How can a binder grip a surface that is both greasy and highly charged? This site, on an HNH endonuclease from Mycobacteriales, mixes nonpolar side chains, which favor burial, with arginines, a lysine and a glutamate, which favor water or an opposite charge.

Target sequence: MQIIADEKRKARKPHRCMTCGRTIDPGETYRHTRTVDGRDIWTWKECAHCGAMMTILRLWDWAEDDGFNPDWINGFEPTTIAEARIFIGWRRKWRRKDGTLREVPEVVGRA

The starting design is a 76-residue minibinder: QLSPAKRARLRRIYRRLLAAAKAAMKKAMAAAKAKKKKKKKKKLSPRALLFKYLFMVMQKKLSDDEAEDMLDFIDQ

The predicted pose of the binder on its target:
Amino acid sequence: MQIIADEKRKARKPHRCMTCGRTIDPGETYRHTRTVDGRDIWTWKECAHCGAMMTILRLWDWAEDDGFNPDWINGFEPTTIAEARIFIGWRRKWRRKDGTLREVPEVVGRA
Amino acid sequence: QLSPAKRARLRRIYRRLLAAAKAAMKKAMAAAKAKKKKKKKKKLSPRALLFKYLFMVMQKKLSDDEAEDMLDFIDQ
């Protein structure tokens, strides 16, 4: 499996996040990835929140040659408060109790 | 965002959850020893291991809203 395009786009219409299943609303910035797997080309759309989560929780380390299955996230076992907050955020499709969208988790560790 | 009354309630709940987490962790360690299980898991600090079990108990006993309130309490 090869990534042949990986970019951020501003949504012009509703899209579905393939990692958490929430609707990405027009105006949001989201990750747009195209991959080649043998003869198949397919598109991966991911909200900014899930992109941050995959980095922070290091979930891309679970991927093998055949990619990552979002259902695997159900097996994540938080060992810190920060990880637990992100995991619950994912389960709630990044919504607060009042239905508003949470802030994108901050990716730290740049040096 | 936590009132004194809510904080006191969360503290009482936390004590019960922590006791349950410690019991679950002790039971898991005893079962592994008794069954002579192979060790293939990553090493976790005692604190991280306890948190893992605490969060597992929270997931069983609390709604997501209650769990987030509990995390706010623990973090303060």

Every structure and every change in binding described here is computed rather than measured. Each variant is made from the best design so far and compared with it.

## Variant 1

Would D64Q+E68D hurt the binder's grip on the target?

Prediction: Yes, it would weaken binding. Binder helix 3 starts with two acids facing target arginines: Asp64 pairs with Arg91, and Glu68 with Arg92 and Arg102. Glutamine removes one charge and aspartate shortens the other's reach, which may explain why no reliable bound structure emerges. Neither replacement is kept.

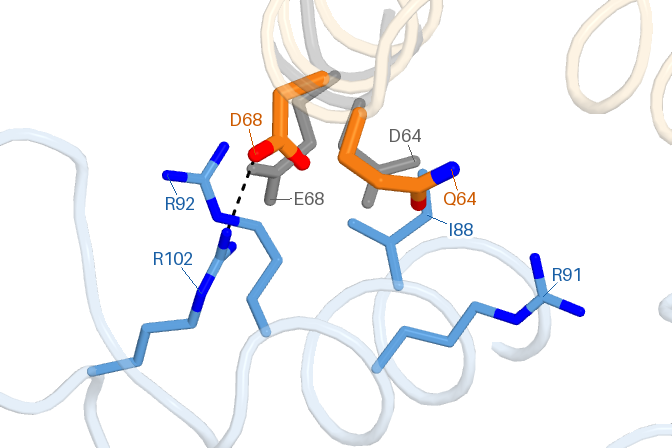
D64Q and E68D beside target Ile88, Arg91, Arg92 and Arg102, with old side chains gray, new ones orange and target residues blue. Only one of the repeated predictions is pictured each time, with dashes for its possible hydrogen bonds; the text counts only contacts that most of the models share.

## Variant 2

What does Q1N+K52L+D64Y do to the strength of the complex?

Prediction: Nothing notable. Binder Leu52 and Tyr64 give up salt bridges to target Glu77 and Arg91 but still rest against those residues, and Tyr64 also lies against target Ile88 and Arg92. Packing may compensate for the lost charges. Position 1 makes no lasting contact. The starting design stays.

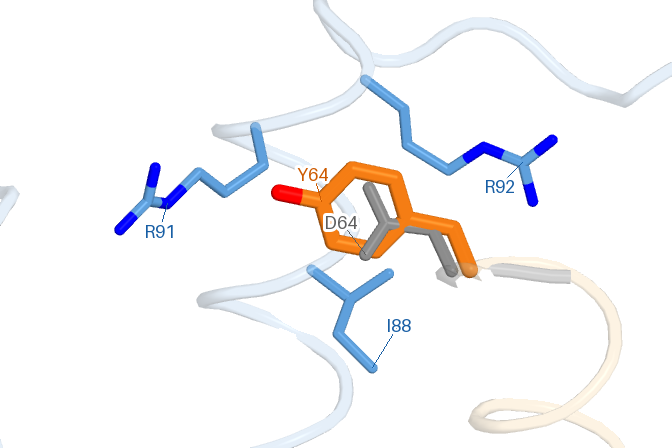
D64Y with target Ile88, Arg91 and Arg92.

## Variant 3

What's M29I+K38A+R47D likely to do to binding?

Prediction: Likely diminish it greatly. The complex can no longer be modelled with confidence, although none of the original residues touches the target consistently. Contacts do not explain this loss, and the variant is dropped.

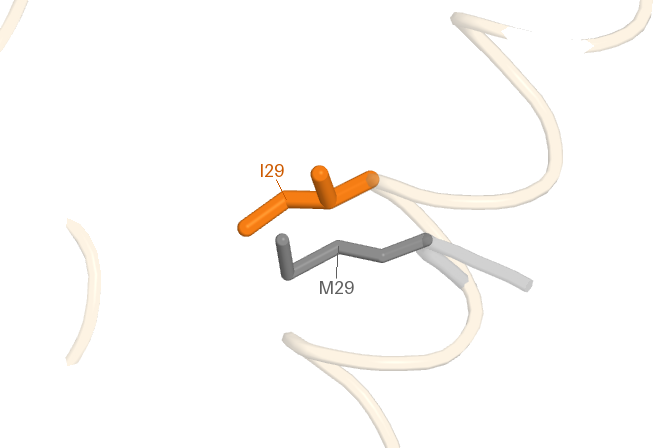
M29I, with no target residue near enough to draw.

## Variant 4

How would you characterise the impact of Q59R+D65E on the bound state?

Prediction: The bound state is stabilised. Binder Gln59 only grazes the target, whereas Arg59 hydrogen-bonds to the backbone of target Asn74 and lies against Phe87, despite the like charge of target Arg91 nearby. Binder Glu65 keeps the salt bridge to target Lys97 and trades the one to Arg92 for packing. Arginine's reach may help, but the two effects cannot be separated. Both replacements carry forward.

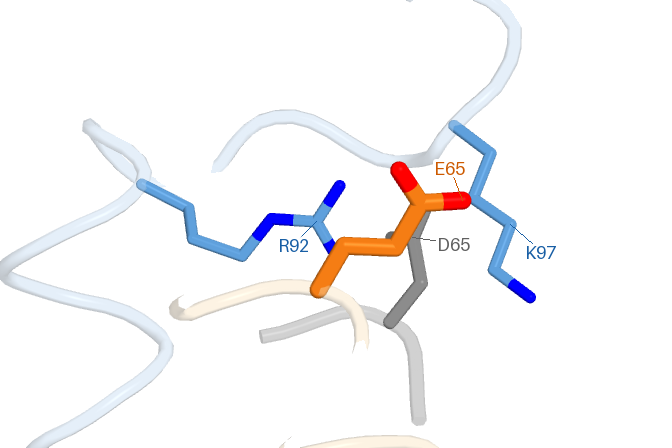
D65E with target Arg92 and Lys97.

## Variant 5

Would F51E+E68M hurt the binder's grip?

Prediction: Yes, severely, leaving no dependable pose. Binder Phe51 covers target Pro78, Thr79, Thr80, Ile81 and Ala84, a patch where a charged glutamate is probably costly to bury. Methionine at 68 also cannot form salt bridges with the target's arginines. The variant is discarded.

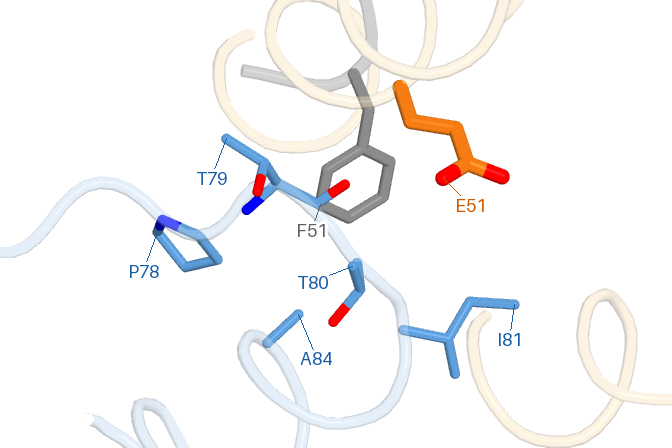
F51E with target Pro78, Thr79, Thr80, Ile81 and Ala84.

## Variant 6

What does R59E+E68N+D75L do to the strength of the complex?

Prediction: Weakens it sharply, and the binder's placement becomes uncertain. Glutamate cannot donate binder Arg59's hydrogen bond to target Asn74. The other replacements remove acids that pair with target Arg92 and Arg102 (from 68) and Arg85 (from 75). Any of these could contribute, and none is kept.

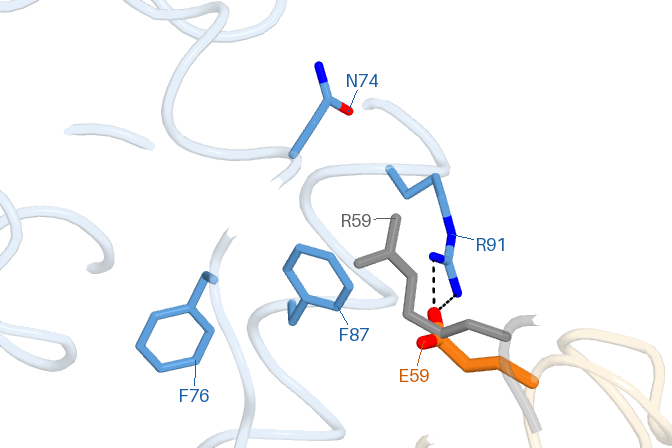
R59E with target Asn74, Phe76, Phe87 and Arg91.

## Variant 7

What's F55I+D64L+I74A likely to do to binding?

Prediction: Likely reduce it drastically, with no convincing complex. Binder Phe55 spans target Pro78, Ala84, Phe87 and Ile88, while binder Ile74 meets target Ile81. Smaller side chains plausibly leave gaps, and Leu64 cannot pair with target Arg91. The best design so far stands.

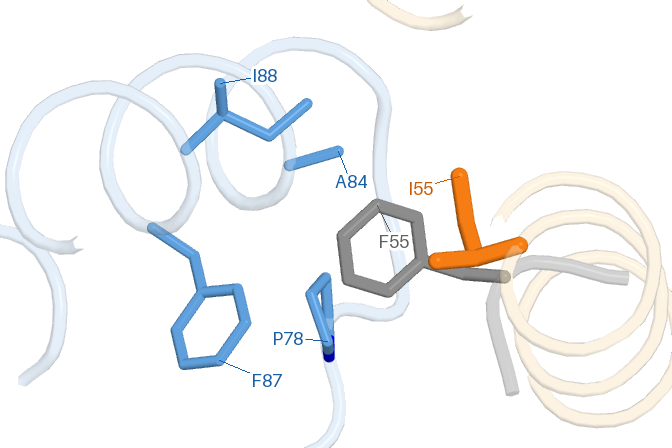
F55I with target Pro78, Ala84, Phe87 and Ile88.

## Variant 8

How would you characterise the impact of K6M+L71Q on the bound state?

Prediction: It is strongly destabilised, and its geometry is uncertain. Removing binder Lys6 should, if anything, ease repulsion from target Lys97. Suspicion therefore falls on placing a polar amide where binder Leu71 sits against target Ala84 and Arg85. Both replacements are dropped.

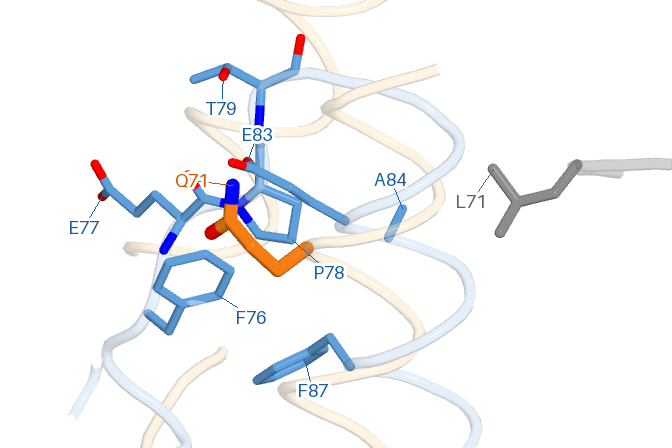
L71Q, with the variant overlaid on the earlier design's pose, and target Phe76, Glu77, Pro78, Thr79, Glu83, Ala84 and Phe87.

## Variant 9

Would K39H+A67I hurt the binder's grip?

Prediction: No, it would improve it. Binder Ala67 hardly reaches target Ile88, but the larger isoleucine packs against it. Loop position 39 has no persistent contact before or after, so added hydrophobic burial is the likelier cause. Both replacements are kept.

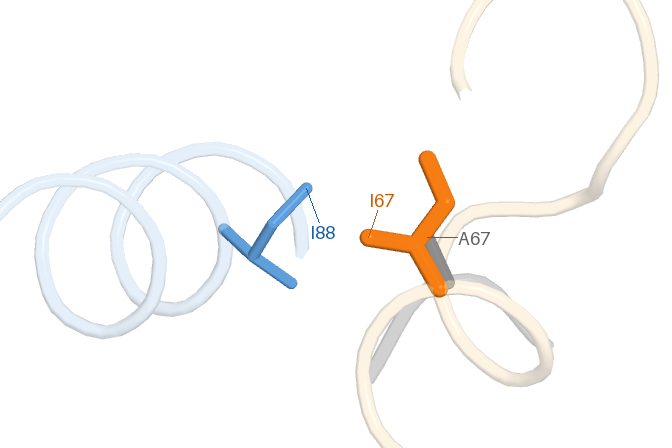
A67I with target Ile88.

## Variant 10

What does K36G+K41Y+D75A do to the strength of the complex?

Prediction: Strengthens it. Yet binder position 75 loses its salt bridge to target Arg85 and most of its contact with Ile81, and neither loop replacement gains a steady partner. The contacts offer no explanation, though shedding two lysines might reduce repulsion from this basic site. All three carry forward.

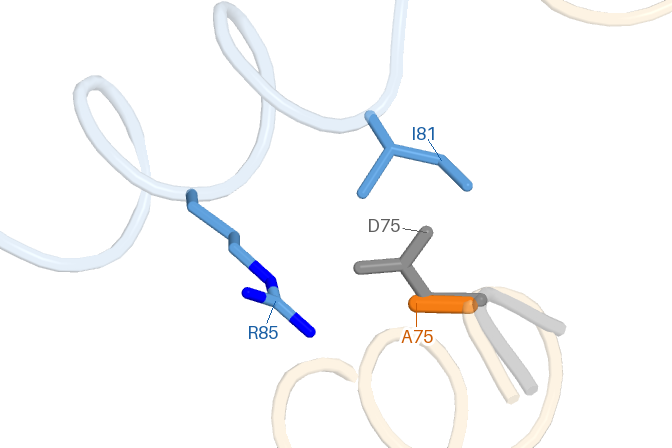
D75A with target Ile81 and Arg85.

## Variant 11

What's R15D+K52R likely to do to binding?

Prediction: Likely nothing. Binder Arg52 preserves lysine's positive charge, packing and salt bridge with target Glu77, while position 15 stays out of steady contact. Neither is adopted.

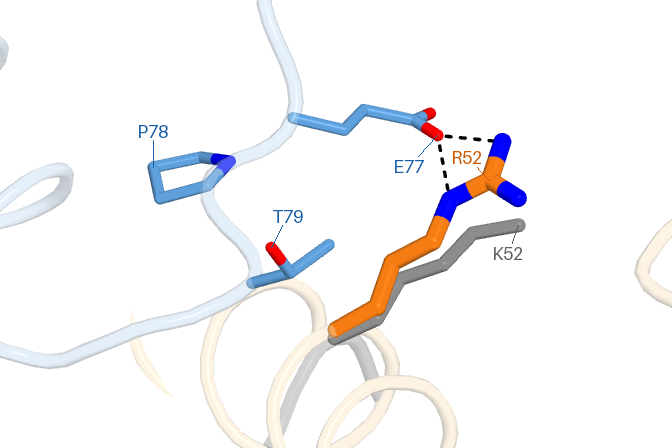
K52R with target Glu77, Pro78 and Thr79.

## Variant 12

How would you characterise the impact of K52R+M56R+I74M on the bound state?

Prediction: It is essentially unaltered. The salt bridge with target Glu77 moves from binder position 52 to Arg56. Binder Met74 only brushes target Ile81, but binder Leu71 now packs there, so gains and losses may cancel. The variant is set aside.

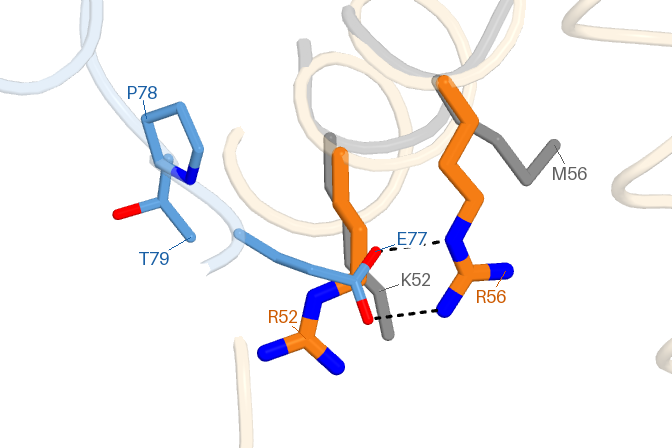
K52R and M56R with target Glu77, Pro78 and Thr79.

## Variant 13

Would F55W+L71Q hurt the binder's grip?

Prediction: Yes, badly. Binder Trp55 keeps phenylalanine's partners, and Gln71 even adds hydrogen bonds involving target Ala84 and Arg85. However, binder Arg59 loses its bond to target Asn74, and binder Asp64 and Glu65 stop packing against target Arg92. The bulkier ring or the polar amide may shift the fit. Neither is retained.

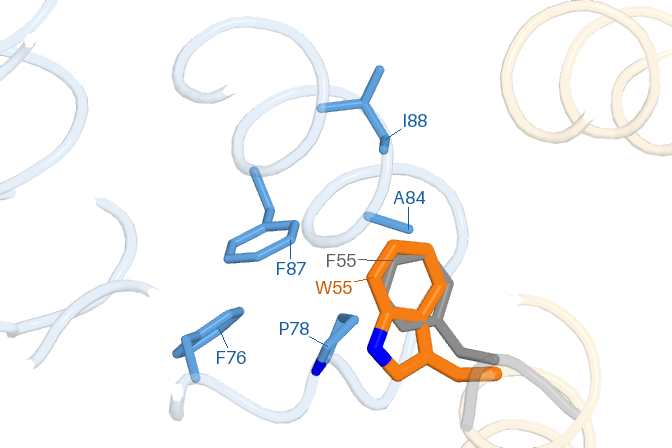
F55W with target Phe76, Pro78, Ala84, Phe87 and Ile88.

## Variant 14

What does K52L+E65D+A75D do to the strength of the complex?

Prediction: Very little. Binder Asp65 and Asp75 restore salt bridges to target Arg92 and Arg85. Leu52 loses the one to target Glu77, which instead hydrogen-bonds with binder Tyr41. Extra charge pairs bring no net gain here, perhaps because water competes for them. The best design so far is unchanged.

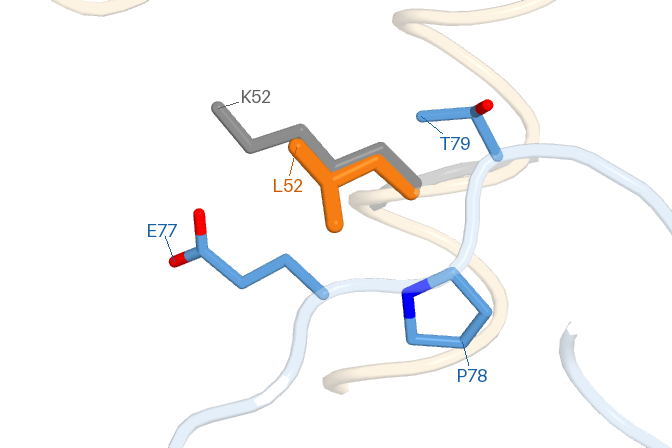
K52L with target Glu77, Pro78 and Thr79.

## Variant 15

What's E65S+I67L likely to do to binding?

Prediction: Likely diminish it. Binder Glu65 lies along target Arg92 and Lys97, which the short, neutral serine scarcely reaches. Leu67 still meets target Ile88, so serine is the stronger suspect, though a subtler change in fit at 67 is possible. The pair is dropped.

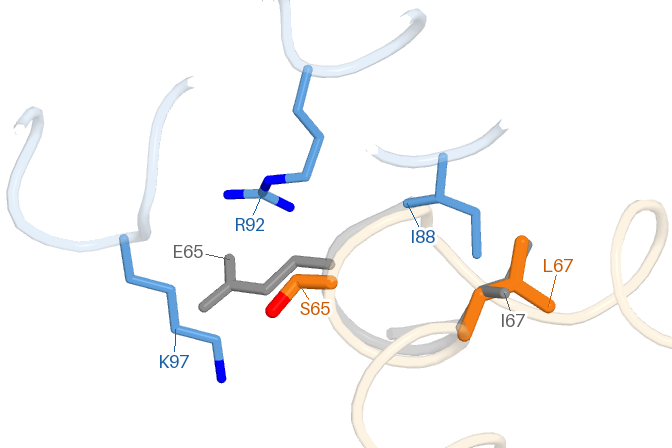
E65S and I67L with target Ile88, Arg92 and Lys97.

## Variant 16

How would you characterise the impact of K52A+L71I on the bound state?

Prediction: It is about as stable as before. Binder Ala52 lets go of target Glu77, and binder Lys40 and Tyr41 engage it instead. Binder Ile71 keeps target Ala84 and Arg85 and adds Ile81, suggesting that another branched hydrophobe suits this position. The variant is not carried forward.

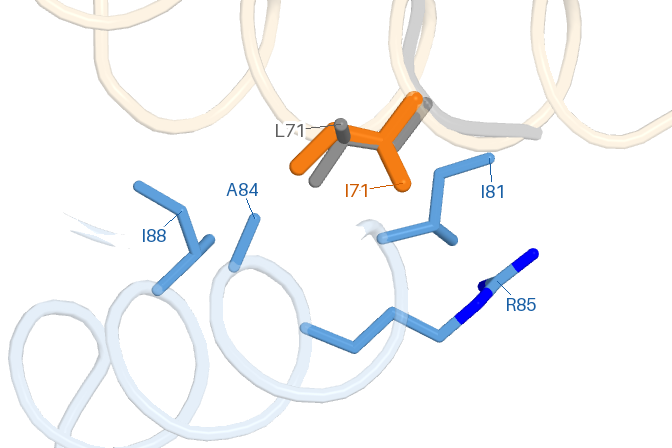
L71I with target Ile81, Ala84, Arg85 and Ile88.

## Variant 17

Would D64W+E68H hurt the binder's grip?

Prediction: Yes, by a large margin. Binder Trp64 trades the salt bridge to target Arg91 for packing against Phe87, Ile88 and Arg91. His68 holds none of glutamate's contacts with target Ile88, Arg92 and Arg102. Since an aromatic ring at 64 is tolerated in variant 2, losing Glu68 seems the greater problem. Neither replacement stays.

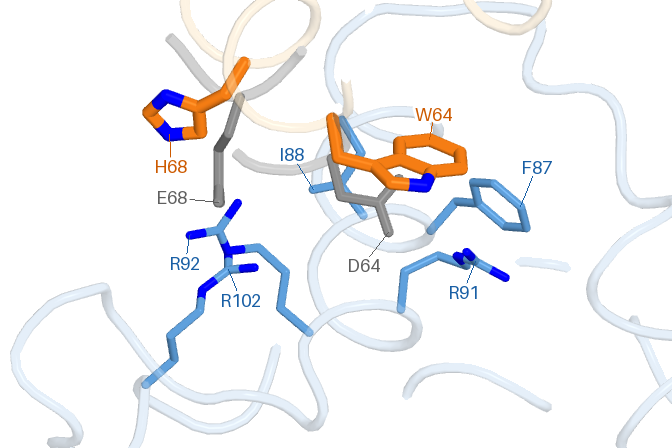
D64W and E68H with target Phe87, Ile88, Arg91, Arg92 and Arg102.

## Variant 18

What does F55H+E68V+D69H do to the strength of the complex?

Prediction: Weakens it greatly, and no trustworthy pose remains. Histidine puts a smaller, polar ring on the nonpolar patch that binder Phe55 covers. The other replacements remove salt bridges to target Arg92 and Arg102 (from 68) and Lys97 (from 69). Both kinds of loss probably matter, and the variant is discarded.

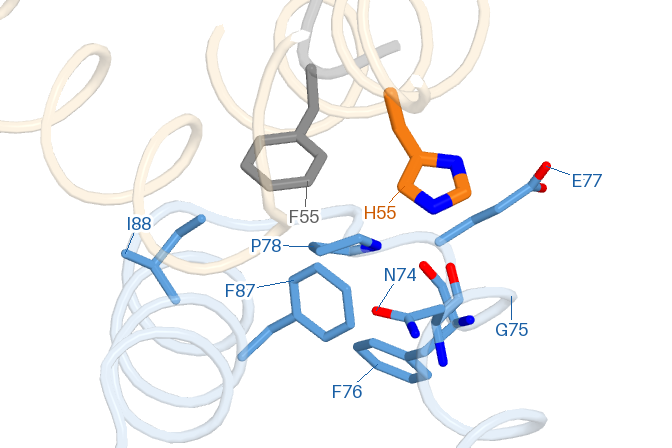
F55H, with the variant overlaid on the earlier design's pose, and target Asn74, Gly75, Phe76, Glu77, Pro78, Phe87 and Ile88.

## What this target wants from a binder

The best design overall is variant 10, carrying K36G+K39H+K41Y+Q59R+D65E+A67I+D75A. It is predicted to bind far better than the start, with a confidently modelled interface.

Final sequence: QLSPAKRARLRRIYRRLLAAAKAAMKKAMAAAKAKGKKHKYKKLSPRALLFKYLFMVMRKKLSDEEIEDMLDFIAQ

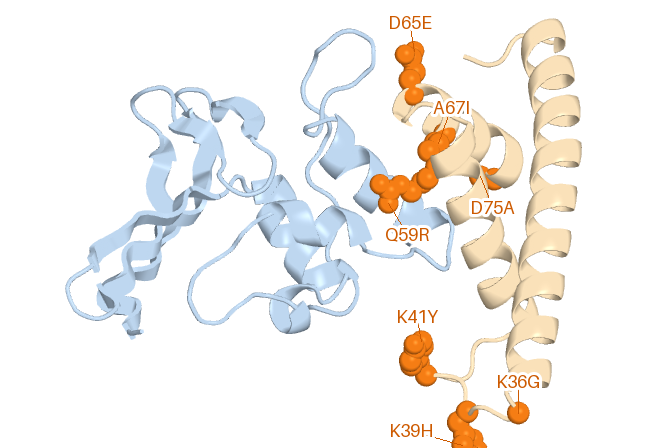
The final complex, with the target pale blue, the binder pale orange and side chains that differ from the start as orange spheres.

Replacements always come in groups here, so each position's role is an inference. The predictions favor a close-fitting hydrophobic centre: binder Phe51 and Phe55 over the target's nonpolar surface from Pro78 to Ile88, Ile67 against target Ile88, and leucine or isoleucine at 71 against target Ala84.

Around that centre, they favor acids facing the target's basic residues. Binder Glu68, paired with target Arg92 and Arg102, stands out, since every variant replacing it fares worse, even with aspartate. The best design also has binder Asp64 at target Arg91, Glu65 and Asp69 at Lys97, and Asp72 at Arg85, while its Arg59 reaches the backbone of target Asn74. Binder position 52 is permissive, 64 tolerates tyrosine, 65 accepts either acid, and 75 needs no salt bridge.

The predictions argue against polar side chains at binder positions 51, 55 and 71, resizing Phe55, replacing Glu68, and putting a short, neutral residue at 65.